# Fitting a helical minibinder to a Fibrisoma response regulator

The surface this binder covered was a patch of helices and adjoining loops, where exposed nonpolar side chains lay among charged and polar ones. It belonged to a response regulator receiver protein from Fibrisoma, of which the sequence may represent a single domain.

Target: MLHRNCPLIYVVDDDADDTYVLSVLFEENHKDCTVRFLKDGSDLMIRLTHSLDGRLPDLILLDLHMPILSGKEILQLLACDEQLRSIPVAVMSGSDEESVVKYCFQLGAAAFISKIKSYPQLVQAVDGLMKQCLFSTAD

Starting minibinder, 81 residues: QDEDEEIEEILNEYSNEPGDIDRIIFVLEYYIEPAEEEIEEAKDDEEEREKLEKRYRVLKQLLESFRELRERRRERRRRNQ

The predicted pose of the binder on its target:
Amino acid sequence: MLHRNCPLIYVVDDDADDTYVLSVLFEENHKDCTVRFLKDGSDLMIRLTHSLDGRLPDLILLDLHMPILSGKEILQLLACDEQLRSIPVAVMSGSDEESVVKYCFQLGAAAFISKIKSYPQLVQAVDGLMKQCLFSTAD
Amino acid sequence: QDEDEEIEEILNEYSNEPGDIDRIIFVLEYYIEPAEEEIEEAKDDEEEREKLEKRYRVLKQLLESFRELRERRRERRRRNQ
């Protein structure tokens, strides 16, 4: 039985401070979501490959700069597979260099979020992302 | 960067069937190819060496996972033919 009111969100980020901020953000602003915090791309790829949550996530928030698998490399891998490619991905980075941003969108990223935002700005960015990626096909 | 361009060439070379698992496998093989050289070059930086060793262990695990998926899809197609 599908529950459209409970989106599954993966957050892939190895930084404890970033994940704490995002956990508070989702708890305060998006209580109707199930959010999984994954420390690196290995956790992401294992969950996607083994369907550990019984379904694919509805959205991935993906840190660009991680030590084991970079966000760009994860986007490249997701882009190669039809099912994985369909998952909306928002890339998060402390750098907004134009060439990196452009390449992420070329690989199919749905959005880009700069990590240097203030908390209210980050709330607004994530709220906009949620509306764009999770509810755009509802009416 | 030159590496990003090489990845794009691999993706384009195998782009005649969207979602082809072979593209994932070739990209992972490309990522793994420099493993021994990069780990050797980082011997004097224990933190970097440990990150590289973990990275390549993960990449090899992913590669094997996708090779197994490819075999399952090939077997499924044969049975359905």
């Amino acid at each position: 039985m599908l529950h459209r009111n409970c989106p599954l969100i993966y957050v892939v980020d190895d930084d404890a401070d970033d994940t704490y901020v995002l956990s508070v953000l989702f708890e305060e602003n998006h209580k109707d979501c199930t959010v999984r915090f994954l420390k690196d791309g290995s956790d992401l790829m294992i969950r996607l490959t083994h369907s550990l949550d019984g379904r694919l996530p509805d959205l991935i928030l993906l840190d660009l700069h991680m030590p084991i698998l970079s966000g760009k490399e994860i986007l490249q891998l997701l882009a190669c597979d039809e099912q994985l490619r369909s998952i909306p991905v928002a890339v998060m980075s402390g750098s907004d260099e134009e060439s990196v941003v452009k390449y992420c969108f070329q690989l199919g990223a749905a959005a880009f979020i700069s990590k240097i935002k203030s908390y209210p700005q980050l709330v607004q960015a994530v709220d906009g992302l949620m509306k764009q990626c999770l509810f755009s096909t509802a009416d | 960067q030159d590496e990003d361009e090489e990845i794009e060439e691999i993706l384009n070379e195998y782009s005649n069937e969207p979602g082809d698992i072979d593209r994932i496998i070739f990209v992972l093989e490309y990522y793994i190819e420099p493993a021994e050289e990069e780990i050797e070059e980082a011997k004097d930086d224990e933190e970097e060496r440990e990150k590289l060793e973990k990275r390549y262990r993960v990449l090899k695990q992913l590669l094997e996972s996708f090779r197994e998926l490819r075999e399952r899809r090939r077997e499924r197609r044969r049975r359905n033919q």

Nothing here was measured: the structures were predicted, and each effect came from comparing computed interfaces.

At the outset, the binder's first helix touched target Lys72, Gln76, Cys80 and Tyr103. Its second lay across target Glu73, Gln76, Leu77 and Cys80, and its third reached target Met45, Ile68, Leu69 and Glu73. Every mutation was made in the binder, and every trial was built on the running best and compared with it.

## p.Ile7Leu/p.Leu11Val/p.Arg23Trp

Grafting p.Ile7Leu/p.Leu11Val/p.Arg23Trp onto the starting design greatly loosened its predicted grip on the target. In the first helix, Ile7 had rested on target Gln76 and Leu11 on target Cys80, which Arg23 also touched from the second helix. The variant could not be placed reliably. Shortening one neighbour of the cysteine while making another bulky may have spoiled the fit, but no single mutation could be blamed.

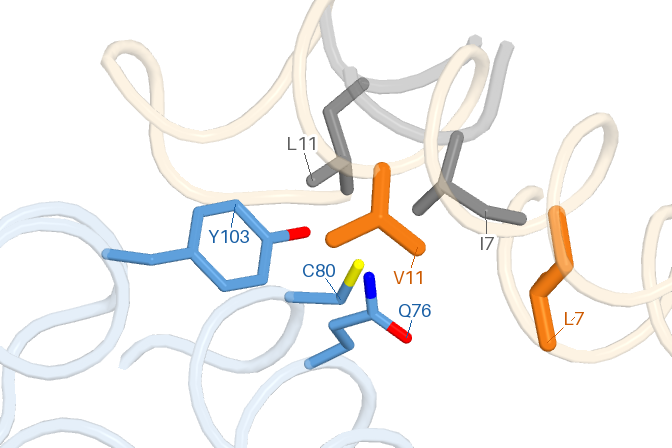
The p.Leu11Val and p.Ile7Leu mutations near target Gln76, Cys80 and Tyr103, with old side chains gray, new ones orange and target residues blue. Dashes in these pictures mark polar contacts in a single prediction; the text counts only contacts that most of the models share.

## p.Lys54Gln/p.Arg55Met/p.Arg73Lys

When p.Lys54Gln/p.Arg55Met/p.Arg73Lys was applied to the third helix, modelled binding weakened sharply. Binder Lys54 and Arg55 had both leaned on target Ile68, while binder Arg73 had no steady partner. Arg55 had also hydrogen-bonded to the Ile68 backbone and formed a salt bridge with target Glu73. Methionine can do neither, which may explain why no dependable arrangement emerged.

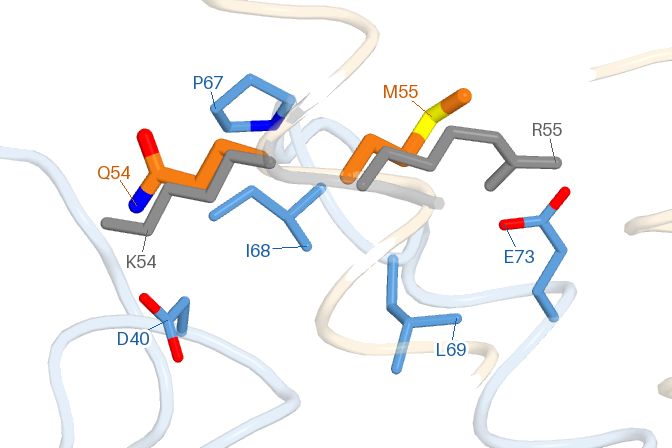
The p.Arg55Met and p.Lys54Gln mutations, overlaid on the earlier pose, near target Pro67, Ile68, Leu69 and Glu73.

## p.Asn16Asp/p.Tyr31Phe/p.Leu69Ala

The combination p.Asn16Asp/p.Tyr31Phe/p.Leu69Ala was worth a look, because it improved predicted binding. In the second helix, Tyr31 had lain against target Glu73 and Leu77 and hydrogen-bonded to target Gln76. Phenylalanine gave up that bond but touched all three, along with target Leu69, suggesting that the ring mattered more than its hydroxyl. Binder loop position 16 stayed out of contact, and the new Ala69 just grazed target His50. The credit could not be divided, and all three mutations were carried forward.

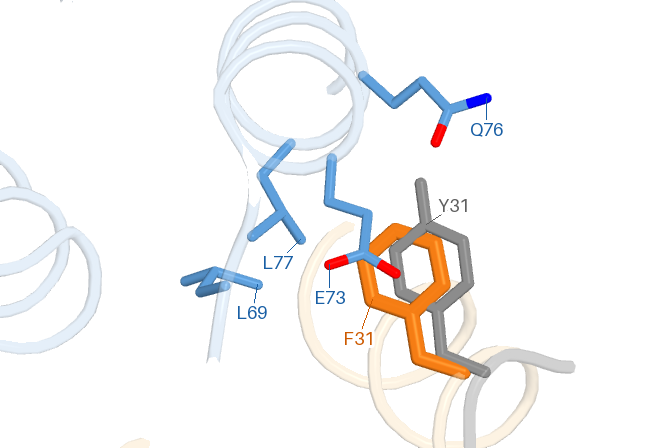
The p.Tyr31Phe mutation among target Leu69, Glu73, Gln76 and Leu77.

## p.Pro18Gly

Grafting p.Pro18Gly onto the running best tightened its predicted grip. Neither residue at this loop position made steady contact with the target. Elsewhere, however, binder Asp4 settled against target Tyr103, and binder Leu11 reached target Ala79. Glycine permits backbone angles that proline forbids, so a freer loop may have let the first helix seat better. This mutation was kept too.

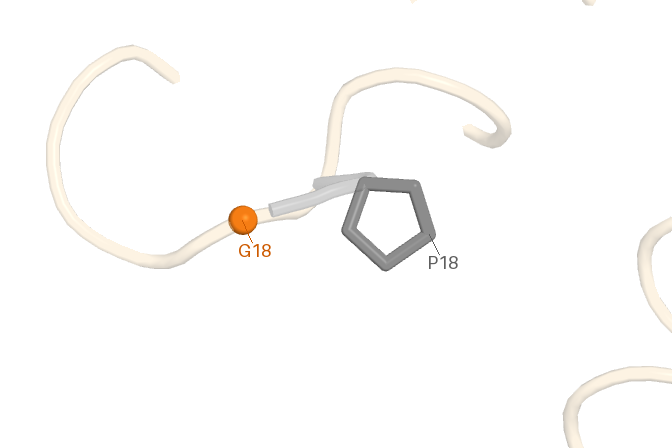
The p.Pro18Gly mutation, with the old binder overlaid on the new pose and no target residue close enough to draw.

## p.Arg55Ile/p.Leu62Gln

With p.Arg55Ile/p.Leu62Gln applied, the hold on the target was expected to weaken greatly. Isoleucine could not reproduce the bonds from Arg55 to target Glu73 and the Ile68 backbone. Farther along the third helix, Leu62 had nestled against target Ser42, Met45 and Ile46, a largely nonpolar site less suited to glutamine. Either mismatch could have left the binder's position as uncertain as it was.

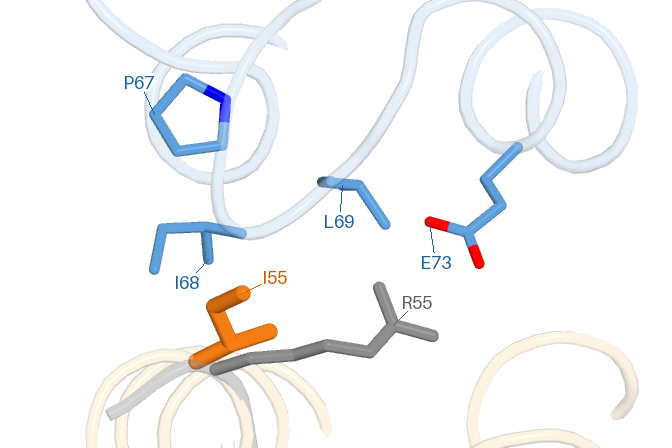
The p.Arg55Ile mutation, overlaid on the earlier pose, near target Pro67, Ile68, Leu69 and Glu73.

## p.Lys51Tyr

The mutation p.Lys51Tyr merited a look, because it hardly moved predicted binding. In the third helix, Lys51 had no steady partner, whereas tyrosine lay against target Pro67 and Ile68 and hydrogen-bonded to the Ile68 backbone. The contacts did not explain why this brought no gain, and the running best stood.

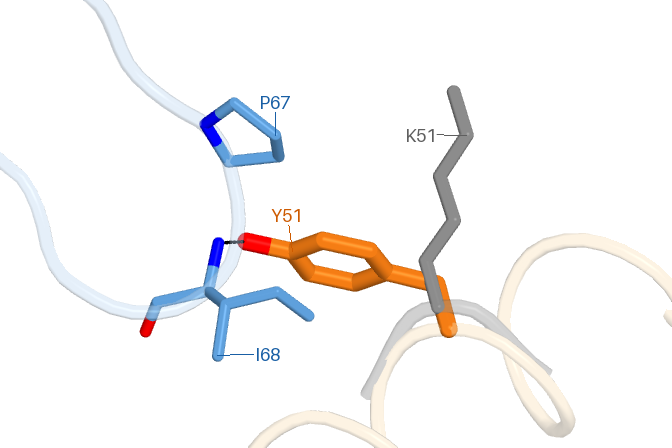
The p.Lys51Tyr mutation beside target Pro67 and Ile68.

## p.Leu11Ile/p.Arg23Ile

Grafting p.Leu11Ile/p.Arg23Ile onto the running best loosened its modelled grip considerably. Binder Ile11 still touched target Ala79 and Cys80, as leucine had. Binder Ile23 also kept its contact with Cys80, but lost the hydrogen bond that arginine had been making to that residue's backbone. This loss may have mattered, as may the placing of two beta-branched residues in helices.

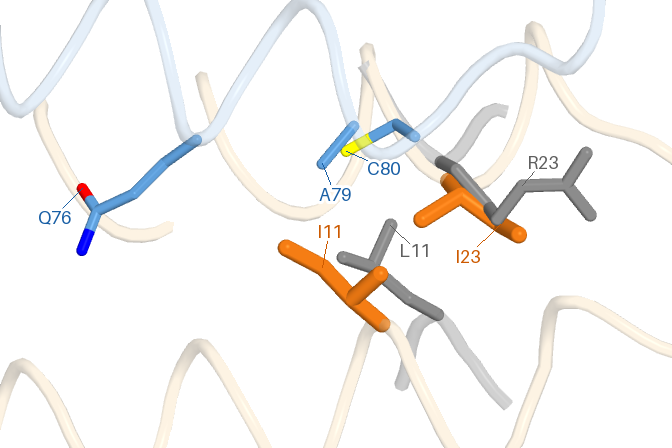
The p.Leu11Ile and p.Arg23Ile mutations near target Gln76, Ala79 and Cys80.

## p.Glu40Ala

When p.Glu40Ala was applied, predicted binding persisted about unchanged. This second-helix position had no steady target contact before or after, so its charge apparently contributed little to the interface. The mutation was not retained.

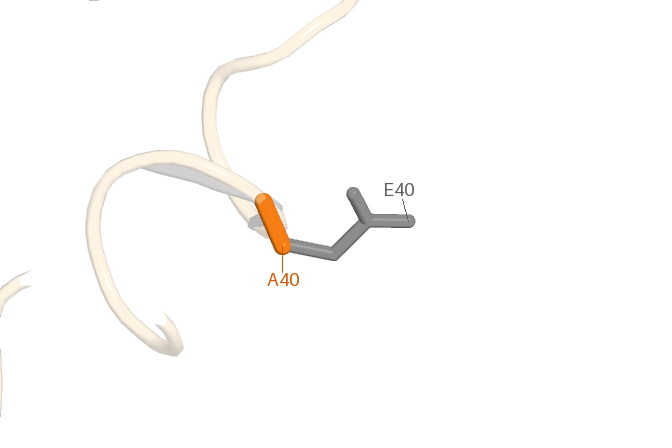
The p.Glu40Ala mutation, with no target residue close enough to draw.

## p.Phe31Ala/p.Lys54Met

The pair p.Phe31Ala/p.Lys54Met was worth a look, because it severely impaired predicted binding. Binder Phe31 had spanned target Leu69, Glu73, Gln76 and Leu77, and binder Lys54 had touched target Ile68. The variant found no trustworthy seat. A methyl group cannot fill the space of a ring, making alanine the likelier cause, though it was not tested alone.

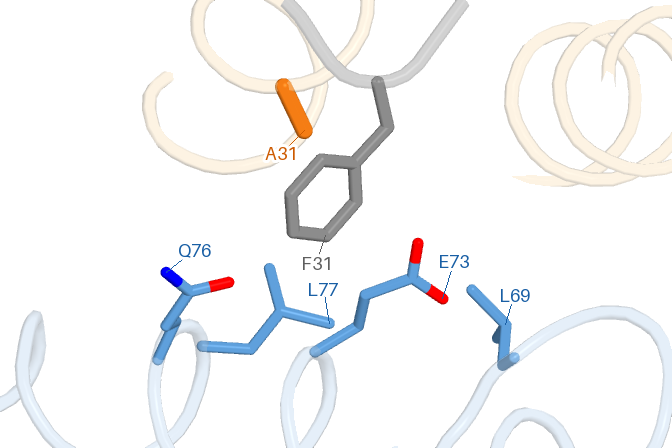
The p.Phe31Ala mutation near target Leu69, Glu73, Gln76 and Leu77.

## p.Arg55Lys/p.Phe66Lys

Grafting p.Arg55Lys/p.Phe66Lys onto the running best greatly weakened its computed grip. Lysine kept the charge of binder Arg55, but lacked the broad guanidinium group that could help it engage target Glu73 and the Ile68 backbone together. The other lysine put a charge where binder Phe66 had covered target Met45 and Thr49. Either change might account for the complex no longer being modelled with confidence.

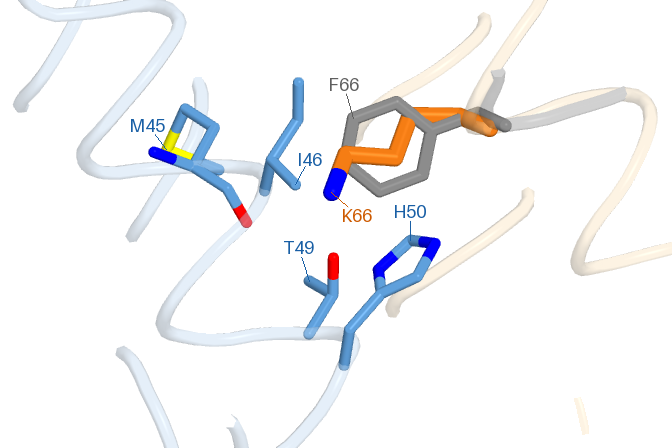
The p.Phe66Lys mutation, overlaid on the earlier pose, near target Met45, Ile46, Thr49 and His50.

## p.Leu59Glu/p.Leu62Ala

Once p.Leu59Glu/p.Leu62Ala was applied, predicted binding fell steeply. In the third helix, Leu59 had only brushed target Leu69, while Leu62 had covered target Ser42, Met45 and Ile46. No reliable placement remained. Adding a charge beside one nonpolar patch and withdrawing bulk from another probably undermined this face of the helix.

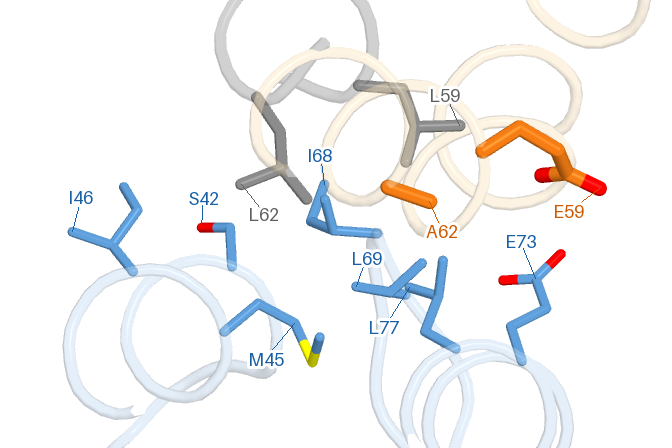
The p.Leu62Ala and p.Leu59Glu mutations, overlaid on the earlier pose, near target Ser42, Met45, Ile46 and Leu69.

## p.Phe31Glu/p.Leu59Trp

The pair p.Phe31Glu/p.Leu59Trp deserved a look, because it badly impaired modelled binding. Glutamate replaced the ring that had lain on target Leu69, Gln76 and Leu77, and would have brought a like charge close to target Glu73. Tryptophan may have crowded the spot where binder Leu59 had lightly touched target Leu69. With the variant's position unresolved, both explanations remained inferences.

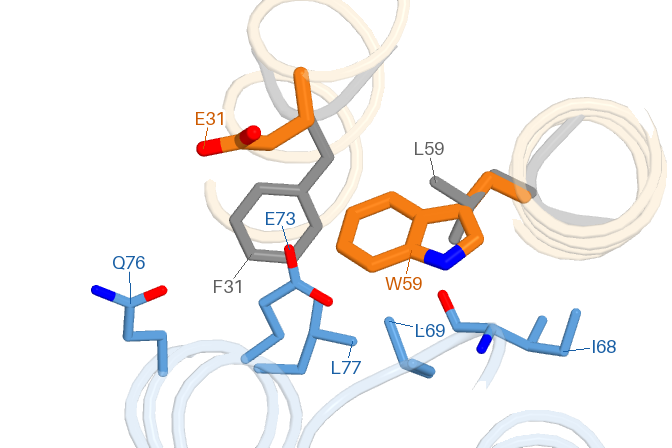
The p.Phe31Glu and p.Leu59Trp mutations, overlaid on the earlier pose, near target Leu69, Glu73, Gln76 and Leu77.

## p.Asp20Met/p.Ile24Trp/p.Val58His

Grafting p.Asp20Met/p.Ile24Trp/p.Val58His onto the running best loosened its predicted grip drastically. In the second helix, Asp20 had touched target Asp81 despite their like charges, and Ile24 had met target Cys80. In the third, Val58 had rested on target Ile68. The variant had no convincing docked position. Any relief of repulsion may have been outweighed by forcing larger rings into two compact nonpolar contacts.

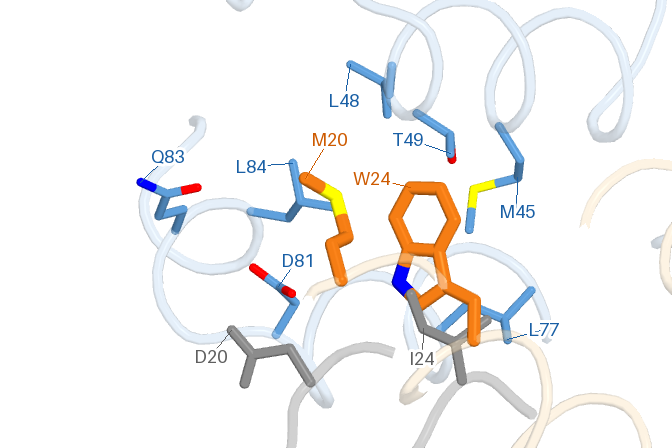
The p.Ile24Trp and p.Asp20Met mutations near target Met45, Leu77, Asp81 and Leu84.

## p.Asp4Gly/p.Asp20Leu/p.Arg55Lys

When p.Asp4Gly/p.Asp20Leu/p.Arg55Lys was applied, the interaction was predicted to weaken greatly. Glycine removed the first-helix side chain that had touched target Tyr103, to which Asp4 was also hydrogen-bonded. Leucine removed the like charge beside target Asp81, and lysine again replaced the arginine linking target Ile68 and Glu73. The binder could not be positioned with any certainty. Every replacement of Arg55 had now accompanied a large loss, although always alongside other mutations.

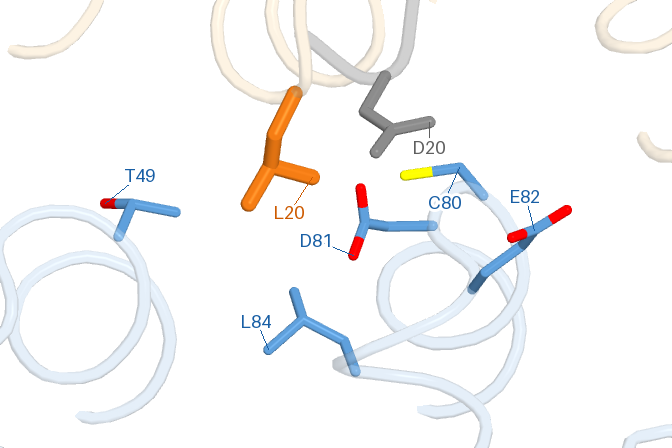
The p.Asp20Leu mutation near target Cys80, Asp81, Glu82 and Leu84.

## p.Val27Ile

The mutation p.Val27Ile was worth a look, because it impaired predicted binding. Both residues touched target Leu77 and Cys80 from the second helix, but in the variant binder Arg23 lay near the like charge of target Arg85. One extra carbon may have been enough to nudge the helix out of a snug fit. Valine stayed.

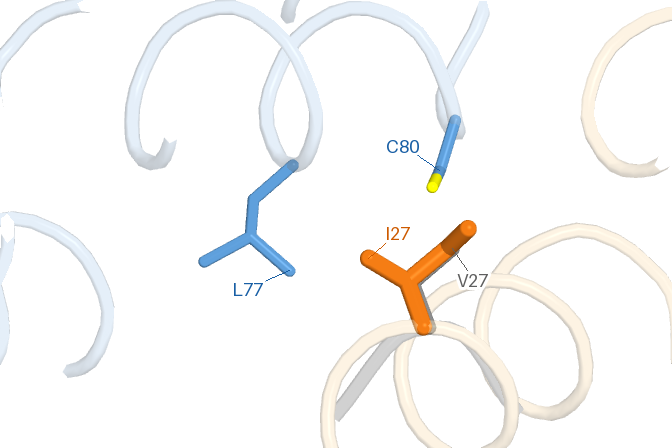
The p.Val27Ile mutation against target Leu77 and Cys80.

## p.Glu38Gln/p.Phe66Val

Grafting p.Glu38Gln/p.Phe66Val onto the running best improved its predicted grip. Position 38, in the second helix, made no steady contact either way. Binder Phe66 had covered target Met45 and Thr49, whereas valine only skimmed Thr49. Yet binder Ser65 now met target Ile46, binder Ala69 met target Thr49, and binder Arg73 hydrogen-bonded to the Thr49 backbone. A smaller, still nonpolar side chain may have let the third helix draw closer, although the two mutations were not separated. Both were carried forward.

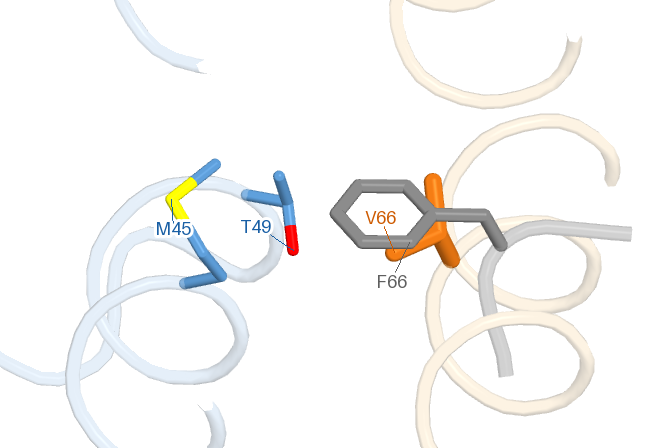
The p.Phe66Val mutation beside target Met45 and Thr49.

## p.Lys51Tyr/p.Arg76Glu

With p.Lys51Tyr/p.Arg76Glu applied to the third helix, binding was expected to stay much the same. Unlike lysine, Tyr51 reached target Ile68, but binder Leu59 lost its contact with target Leu69. Binder position 76 had no steady partner with either charge. Once again the added tyrosine contact brought no net gain, and neither mutation was kept.

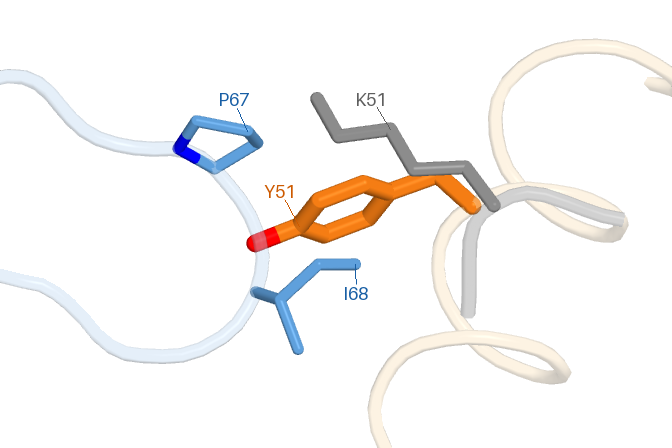
The p.Lys51Tyr mutation near target Pro67 and Ile68.

## What this target wanted from a binder

The best design overall carried p.Asn16Asp/p.Pro18Gly/p.Tyr31Phe/p.Glu38Gln/p.Phe66Val/p.Leu69Ala. It was predicted to bind far better than the starting design, with a confidently modelled interface.

Final minibinder: QDEDEEIEEILNEYSDEGGDIDRIIFVLEYFIEPAEEQIEEAKDDEEEREKLEKRYRVLKQLLESVREARERRRERRRRNQ

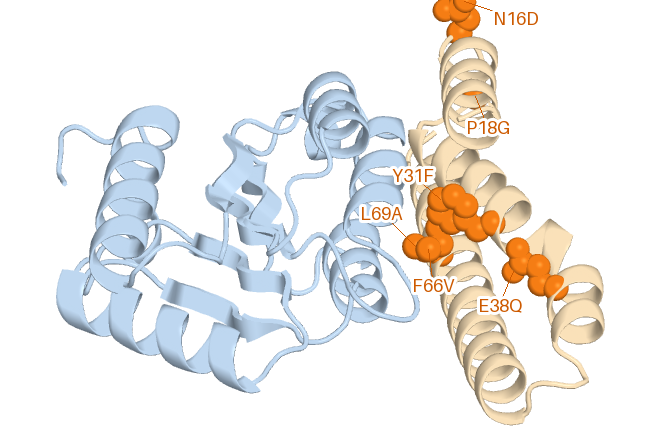
The whole final complex, with the target pale blue, the binder pale orange and side chains that differ from the start shown as orange spheres.

The predictions favored a closely fitted nonpolar centre. Binder Phe31 supplied a ring across target Leu69, Glu73, Gln76 and Leu77. Binder Leu11, Ile24, Val27 and Leu28 gathered along target Leu77, Ala79 and Cys80, with valine preferred to isoleucine at 27. On the third helix, Val58 and Leu59 met target Ile68 and Leu69, while Leu62 covered target Ser42, Met45 and Ile46.

Around that centre, the predictions favored keeping specific polar links: binder Arg55 to target Glu73 and the Ile68 backbone, binder Arg23 to the target Cys80 backbone, and binder Asp4 to target Lys72 and Tyr103. They also favored glycine at loop position 18 and small nonpolar residues at 66 and 69. With those in place, binder Ser65 and Arg72 hydrogen-bonded to target His50, and binder Arg73 to the target Thr49 backbone.

The predictions argued against replacing Arg55, even with lysine, against shrinking or adding polarity to Phe31 and Leu62, and against crowding compact contacts with large rings, though these lessons came from combined mutations. An added contact did not necessarily improve predicted binding, and a smaller side chain sometimes accompanied a better fit.